# An Antibody Fv Against a Rhodospirillales STAS Domain-Containing Protein

Our starting design is an antibody Fv that sits across the last helix of its target, a STAS domain-containing protein from Rhodospirillales, and reaches a nearby strand. Every structure here is predicted, and every effect on binding is computed from those structures rather than measured.

Here is the Fv: VH: QVQLVQSGAEVKKPGASVKVSCETSGYTFTDYLISWVRQAPGHGLEWMGWIIPYSGNTNYAQKLQGRVTMTTDTSTSTAYMELRSLRSDDTAVYYCARDDISRFKFDYWGQGTLVTVSS VL: DIQMTQSPSSVSASVGDRVTITCRASQGIMFFLAWFQHKPGKAPKLLIYAADRLESGVPSRFSGSGSGTDFTLTISSLQPEDFATYYCQQVYSRTLTFGQGTRLEIK

And here is the target: MQAAERTYPVDVPGVGHFVFRKRLIRDQIRIQAEAVRITGGPTDDPDLKDISLAMATLIVLIKEAPAGWNVEYLDPLDRDVSAELWKVFGALRVAEDRFRGGA

The predicted pose of the binder on its target:
């Protein structure tokens, strides 16, 4: 029996509780494919690359999110969508750096 | 109920090594990281490094690289920090702390271990 | 490494005073900032995490604010037990650096 999938819970201030799955090599391939889907094709715009990669990463790696929270359908009425996206993505990256250790 | 209990004070000569233990209880040892922090007399807190008990992976402060080794024993829920080639400026109180990466905080600390390095 | 610079280095205050301590990071750290209280002979005590979240069991007179590079710890009405040294810590990068500390003394 394989060990349970490694996940890491993260409380994102002002957004809620997330559970992220451990990034595997196949997930990195899925993330790159998803980023190209989001932009409608390859792009050289560095700002568009950054945001599409952040969105794609969250689409692939989120296992659990707060009820109604979805990076593709964020409600802008009471939130700054850009700030919320980067806050959640930043929390994922900090958690990943801690899980990988000395890399 | 969470506790981190450290080994007792040590007196060492320059050039020796010290190994401080941190026995944990009241939580699932492999779900949290352990960081080590020290404070020399008259100085502030200095982060030394962390260890991930689940994987054994470590990350050390640059100034201690090559002199420090952090390990764990998951069967006893105990973390260890060994500092080698001791110098007088390694005199400090050494702390272990539980690193809750899901909340980005060091929430529980050991009581501290005084290590004195004198000729 | 990310350098954390606290101001002031020390402050003299009276019971009942409002005290503000600041912490500046050498680069953006978003909300990944904690505040600790440290008294001689005791382990450091977590006060604030994620820049503005009060740790369980910490009195509500303590508050944190800020994001990015500039952060503040405020004690709204100083109590006798609050005389201690205070540290900020960034937990954004792989190396988890502390500020140099701010010593809060009785006037």

Numbering is sequential along each chain. Antibody residues carry HC for heavy chain or LC for light chain, and unlabelled residues are the target's.

Look first at Arg98 on the target helix. It forms a salt bridge with HC Asp99 and is surrounded by HC Leu33, HC Trp50, HC Ile101 and LC Leu96. One turn earlier, Val94 meets the rings of HC Phe104, LC Phe32 and LC Tyr92. To one side, CDR-H3 holds the strand at Asp11. To the other, CDR-H2 and LC Arg94 hold the target's tail around Gly101 and Gly102.

## The strand and its adjoining loop

For the mutant with HC S102T, R103L and F106L, we'd expect binding to be far weaker than the starting design's. Originally, HC Ser102 makes a backbone hydrogen bond with Asp11, HC Arg103 pairs with that aspartate's charge, and HC Phe106 has no steady contact. The mutant cannot be placed reliably. Leucine cannot form the salt bridge, which is one plausible cause.

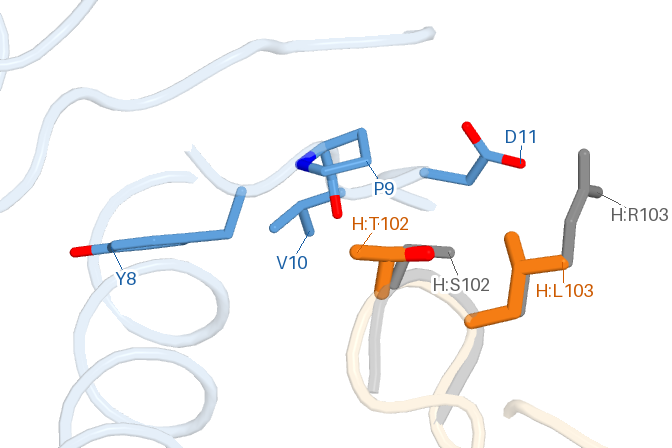
HC S102T and R103L are overlaid on the starting pose near Pro9 and Asp11, with old side chains gray, new ones orange and target residues blue. The close-ups each come from a single predicted structure, whose polar contacts are dashed; the discussion ignores those that don't recur across predictions.

Let's talk about HC T30V and N59F with LC A50K. They are predicted to hurt binding badly. Beforehand, HC Thr30 has no regular partner, HC Asn59 grazes Gly102, and LC Ala50 rests against Pro13. Afterwards we have no trustworthy pose, though a long, charged lysine may fit poorly where a methyl group meets a proline ring.

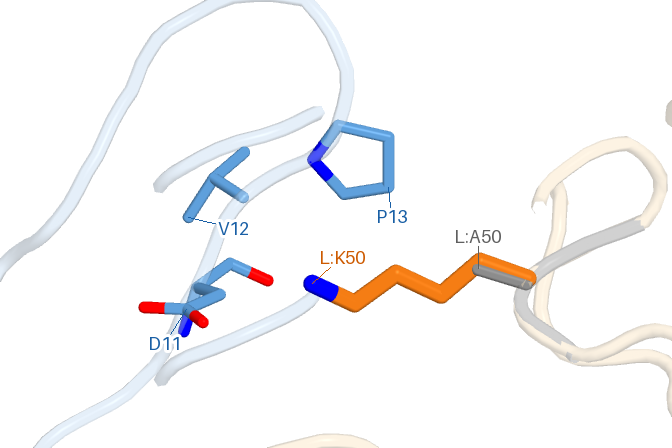
LC A50K is overlaid on the starting pose beside Asp11, Val12 and Pro13.

## The helix and its flanks

With HC D31S and Y54R plus LC F31Y and R94Y, the modelled grip is looser than before. HC Asp31 has no steady contact to lose, but HC Tyr54 lies against Arg6, LC Phe31 against Pro13 and Lys87, and LC Arg94 hydrogen-bonds to the backbone of Asp97 and Gly101. The new arrangement is uncertain. Placing an arginine near Arg6, or disturbing those hydrogen bonds, could be costly.

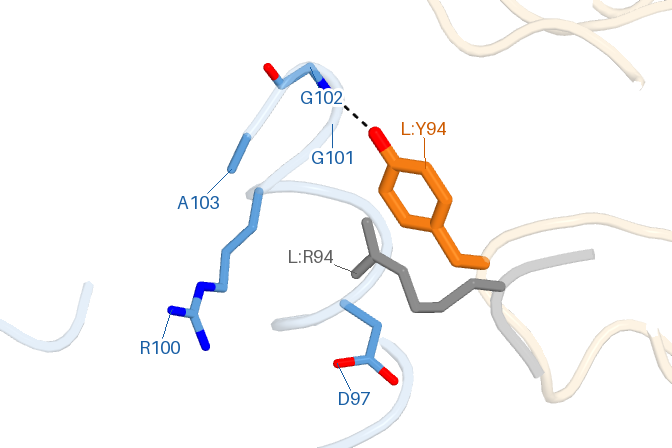
LC R94Y is shown with Asp97 and Arg100 through Ala103.

The thing to know about HC I52Y, Y54D and D99A is that together they greatly weaken the predicted interaction. The original residues meet Phe99, Arg6 and Arg98, respectively, and no dependable complex emerges for their replacements. We can suspect the alanine, which would leave the enclosed Arg98 without its countercharge.

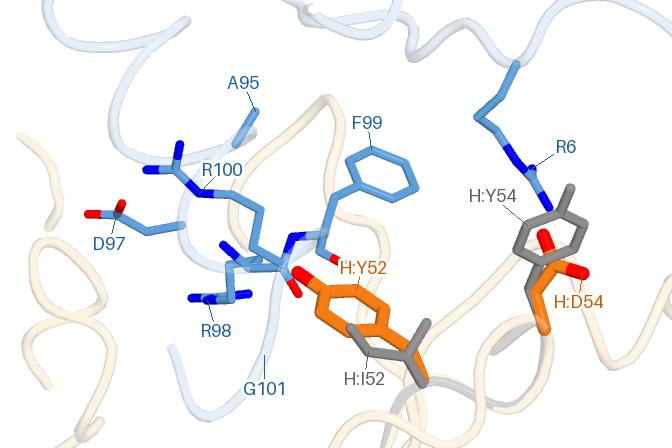
HC I52Y and Y54D are overlaid on the starting pose near Arg6, Arg98 and Phe99.

For HC W50F, D99T and I101S with LC F32K, we'd expect much weaker binding than the running best's. All three original HC residues contact Arg98, while LC Phe32 covers Gly90, Ala91 and Val94. Without a reliable pose we can only infer the trouble: the arginine's pocket loses bulk and charge, and a nonpolar patch is offered a lysine.

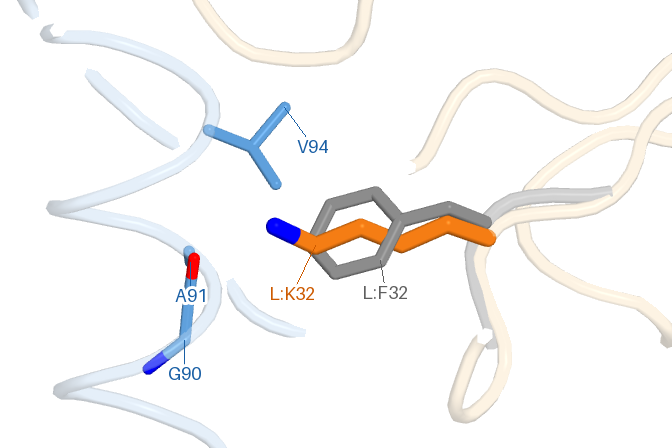
LC F32K is overlaid on the starting pose against Gly90, Ala91 and Val94.

## The rim of the site

Let's talk about HC Y54A and S102K with LC R53G and L96E. They hurt predicted binding severely. In the starting design, still our running best, these positions touch Arg6, Pro9, Pro13 and Arg98, in that order. The mutant's placement is unresolved. Alanine and glycine give up packing surface, and glutamate, although opposite in charge to Arg98, may be hard to bury in a leucine's place.

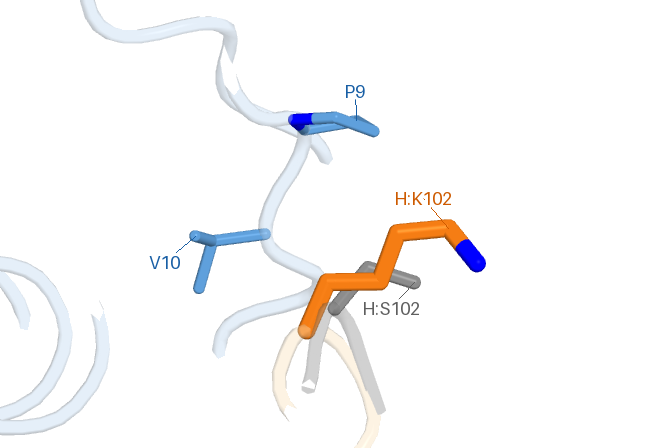
HC S102K is overlaid on the starting pose beside Pro9 and Val10.

With HC S55M, T58Y and S102T plus LC F31Y, the computed grip is tighter than before. HC Met55 reaches Phe99, where serine has no steady contact. HC Thr102 keeps the backbone bond to Asp11 and adds a hydrogen bond to the Pro9 backbone and packing against Val10, so its hydroxyl and methyl seem to suit this strand. LC Tyr31 keeps Pro13 and Lys87.

There are trades, too. HC Tyr58 loses the backbone bond to Gly102, and the hydrogen bond to the Arg100 backbone passes from HC Asn57 to LC Arg94. We can't credit any one mutation, and all four carry forward as the running best.

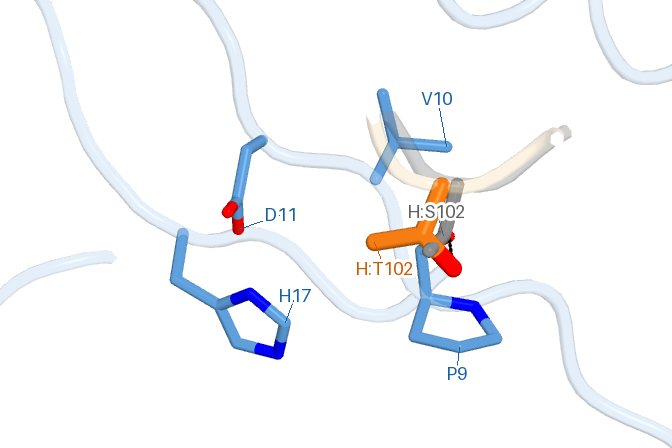
HC S102T is shown with Pro9, Val10, Asp11 and His17.

The thing to know about HC M55S and R103L with LC Y31F and S93G is that they sharply weaken the modelled interaction. They remove the methionine on Phe99, the salt bridge to Asp11, the hydroxyl of the ring on Pro13, and a serine that skims Asp97 and Arg98. No clear pose results. Our first mutant also lacks that salt bridge, which adds to our suspicion.

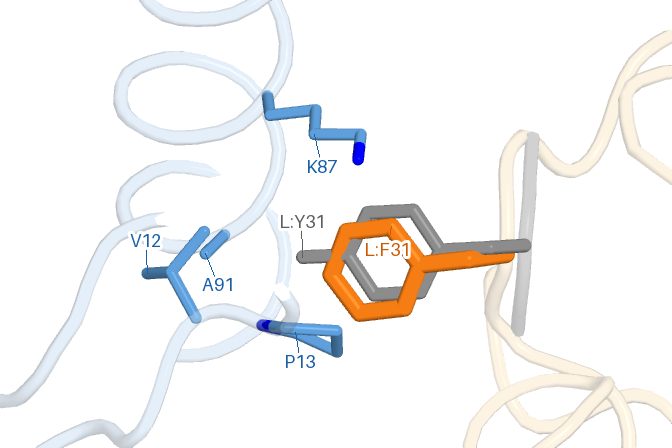
LC Y31F is shown with Val12, Pro13, Lys87 and Ala91.

## The helix face and the approach to the tail

For HC Y54R and F104L with LC F32G, we'd expect binding far below the running best's. There, HC Tyr54 meets Arg6, HC Phe104 spans Val10 and Val94, and LC Phe32 covers Ala91 and Val94. The new contacts can't be read with confidence, but removing both phenylalanines probably leaves Val94 poorly covered.

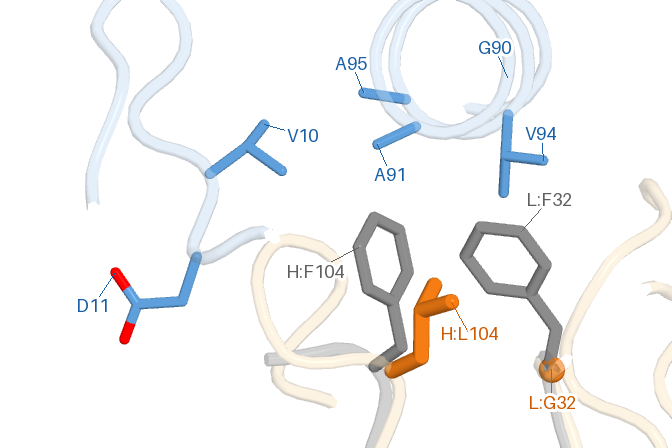
HC F104L and LC F32G are overlaid on the earlier pose near Val10, Ala91 and Val94.

Let's talk about HC Y58R with LC Y31E and L96I. They are expected to hurt binding a great deal. HC Tyr58 only brushes Gly102, whereas LC Tyr31 lies on Pro13 and Lys87, and LC Leu96 on Arg98. The prediction settles on no convincing complex. Glutamate might attract Lys87, but it lacks a flat surface for the proline, and isoleucine may reshape the arginine's pocket.

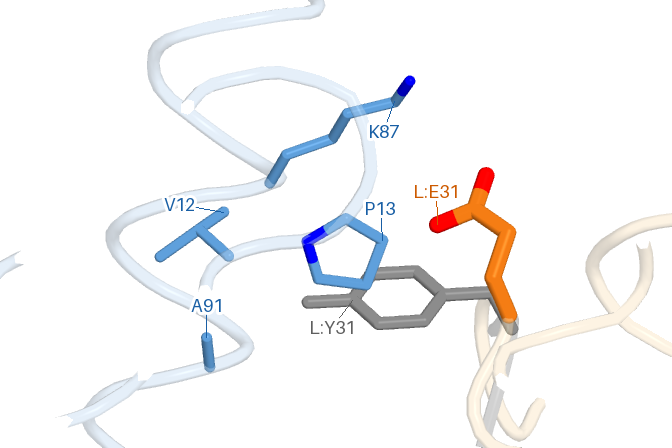
LC Y31E is shown with Val12, Pro13, Lys87 and Ala91.

With HC M55N and T102S plus LC R94Y, the predicted grip is looser than before. HC Asn55 hardly reaches Phe99, and HC Ser102 keeps the Asp11 bond but lets go of Pro9 and Val10. LC Tyr94 hydrogen-bonds to the backbone of Gly101 and Gly102 instead of Asp97 and Arg100, and removes a positive charge near Arg100. Those gains apparently don't cover the losses.

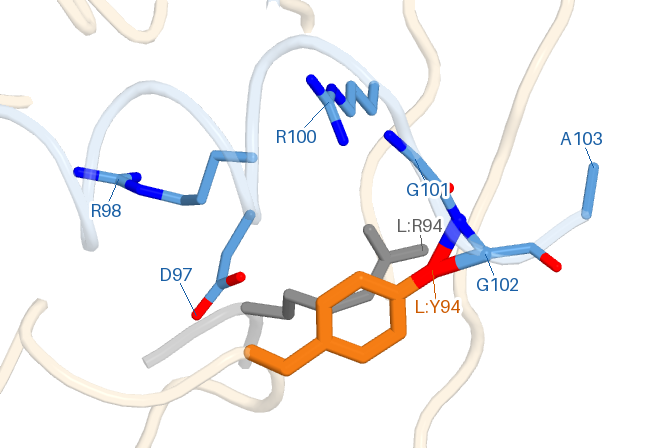
LC R94Y is shown with Asp97, Arg100, Gly101 and Gly102.

The thing to know about HC M55W, N57Y and F104V with LC Y31W is that they greatly weaken the computed interaction. In the running best, HC Met55 touches Phe99, HC Asn57 bonds to its backbone, and LC Tyr31 meets Pro13 and Lys87. Larger rings may crowd those sites, while valine may be too short to span Val10 and Val94 as HC Phe104 does. We have no firm pose to check this against.

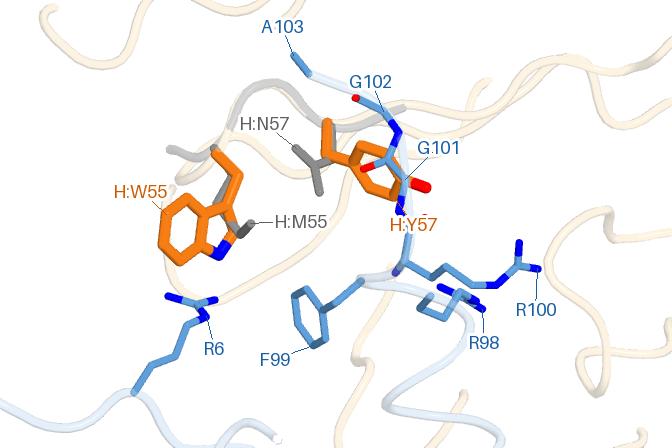
HC M55W and N57Y are overlaid on the earlier pose near Arg6, Phe99 and Arg100.

## Around target Arg98 and Asp97

For HC D99E alone, we'd expect binding to be far stronger than the running best's. Both acids form a salt bridge with Arg98, but glutamate is one methylene longer and may reach it with better geometry.

The neighbours adjust as well. HC Thr102 gains packing on Asp11, LC Met30 reaches Lys87, HC Phe104 trades Val10 for Ala95, and LC Leu96 slips off Arg98. These contacts don't fully explain the size of the gain, but it belongs to this one mutation, which joins the running best.

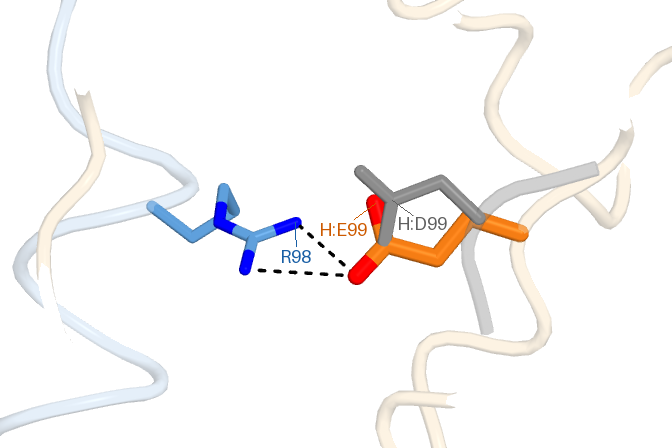
HC D99E is shown with Arg98.

Let's talk about HC K105V with LC M30I and R94L. They hurt modelled binding substantially. Neither residue at HC position 105 has a steady contact, and LC Ile30 keeps Lys87 but drops Gly90. LC Leu94 touches Asp97 and Gly101 without the arginine's hydrogen bonds.

The whole pose also shifts, and across the site HC Arg103 loses its salt bridge with Asp11 and HC Thr102 its bond to Pro9. Releasing one edge may unsettle the other, though the valine could also disturb CDR-H3 directly.

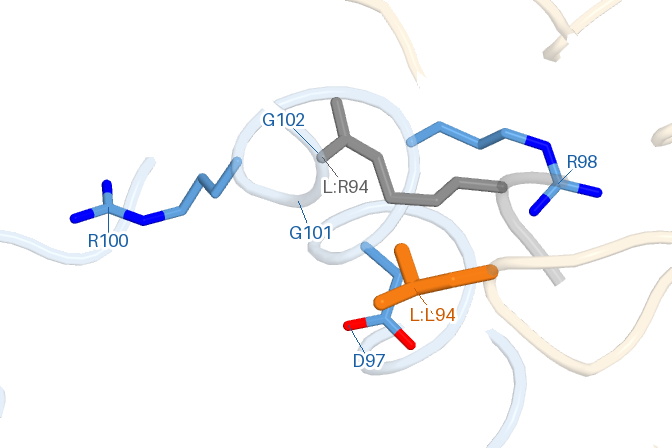
LC R94L is shown with Asp97, Arg100 and Gly101.

With HC Y58G and F104Y plus LC Y31F and R94G, the expected grip is far looser than before. In the running best, HC Tyr58 rests on Ala103, HC Phe104 on Val94 and Ala95, and LC Tyr31 on Pro13 and Lys87, while LC Arg94 bonds to Asp97, Arg100 and Gly101. Where the mutant sits is unclear. The glycines remove side chains holding the tail, and the new tyrosine may push a hydroxyl into nonpolar surroundings.

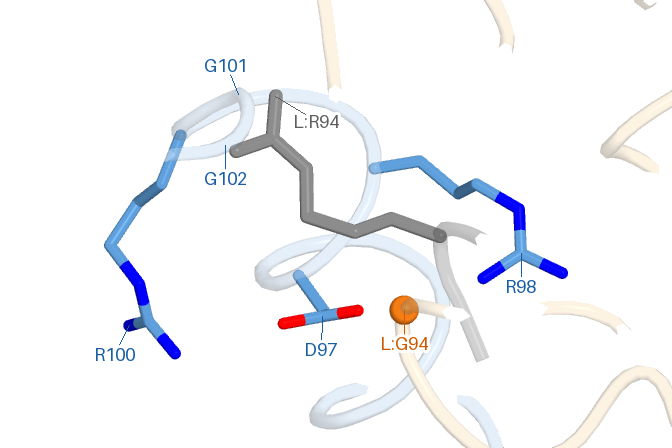
LC R94G is shown with Asp97, Arg100 and Gly101.

## Along the helix, from Lys87 to Phe99

The thing to know about HC I52N with LC M30I and S93G is that they strengthen the predicted interaction. HC Asn52 exchanges packing on Phe99 for a hydrogen bond to the Arg98 backbone. Nearby, HC Asn57 gains bonds to the backbone of Arg98 and Gly101, and HC Met55 settles against Phe99 again. A helix end exposes backbone carbonyls, which may explain why amides suit it.

LC Ile30 keeps only Lys87, and LC Gly93, like the serine, makes only glancing contact. Both have appeared in losing combinations, so their own effects remain open. All three mutations enter the running best.

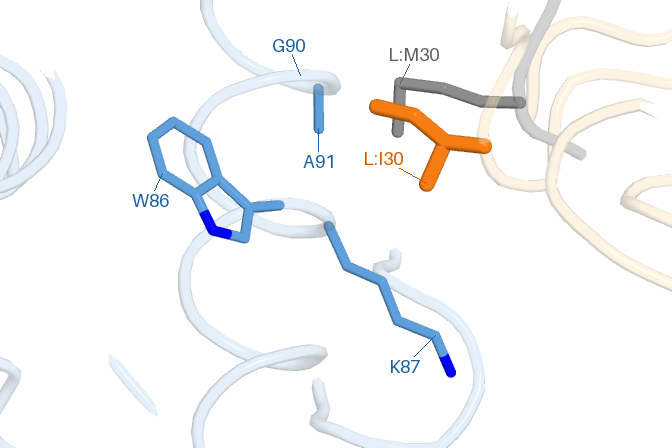
LC M30I is shown with Trp86, Lys87, Gly90 and Ala91.

For HC N57D and F104P with LC R94Y, we'd expect weaker binding than the running best's. HC Asp57 keeps the bond to Gly101 but loses those to Arg98 and Phe99, plausibly because a carboxylate cannot donate hydrogen bonds. HC Pro104 scarcely meets the target, where phenylalanine covers Val10, Val94 and Ala95. LC Tyr94 merely leans on Asp97, with which the arginine by now forms a salt bridge.

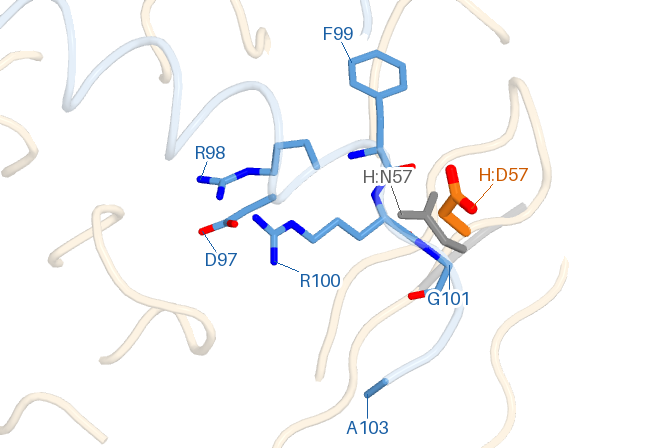
HC N57D is shown with Arg98, Phe99 and Gly101.

Let's talk about HC F104L by itself. It is predicted to hurt binding. Leucine keeps Val94 but loses Val10 and Ala95, and added packing of HC Thr102 on Pro9 doesn't compensate. Being hydrophobic seems insufficient here, and the ring's reach is probably what links strand and helix.

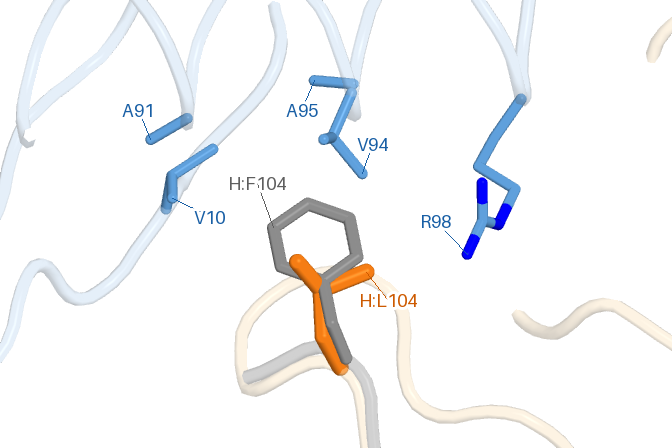
HC F104L is shown with Val10, Val94 and Ala95.

## The whole interface

The best design overall carries HC I52N, S55M, T58Y, D99E and S102T with LC M30I, F31Y and S93G. Its interface is modelled with confidence, and its predicted binding is far stronger than the starting design's.

Here is its sequence: VH: QVQLVQSGAEVKKPGASVKVSCETSGYTFTDYLISWVRQAPGHGLEWMGWINPYMGNYNYAQKLQGRVTMTTDTSTSTAYMELRSLRSDDTAVYYCAREDITRFKFDYWGQGTLVTVSS VL: DIQMTQSPSSVSASVGDRVTITCRASQGIIYFLAWFQHKPGKAPKLLIYAADRLESGVPSRFSGSGSGTDFTLTISSLQPEDFATYYCQQVYGRTLTFGQGTRLEIK

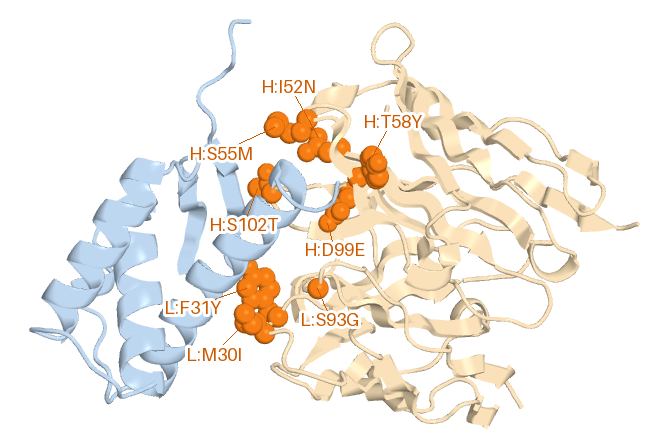
The final complex shows the target in pale blue and the Fv in pale orange, with side chains that differ from the start as orange spheres.

So what does this target want? The predictions favor a nonpolar pocket around Arg98, with glutamate at HC position 99 supplying the countercharge, and a phenylalanine at HC position 104 spanning Val10, Val94 and Ala95. Single mutations support both residue choices.

The rest we infer from contacts and combined mutations. The strand suits HC Thr102 along its backbone and HC Arg103 opposite Asp11. The helix end suits hydrogen-bond donors, HC Asn52 and HC Asn57, with nonpolar HC Met55 on Phe99 and positive LC Arg94 at Asp97. Aromatic rings at LC positions 31 and 32 cover Pro13 and the helix face.

The predictions argue against removing the charged partners of Arg98, Asp11 or Asp97, shrinking the rings over Val94, and putting charges against the nonpolar surfaces of Pro13 and the helix.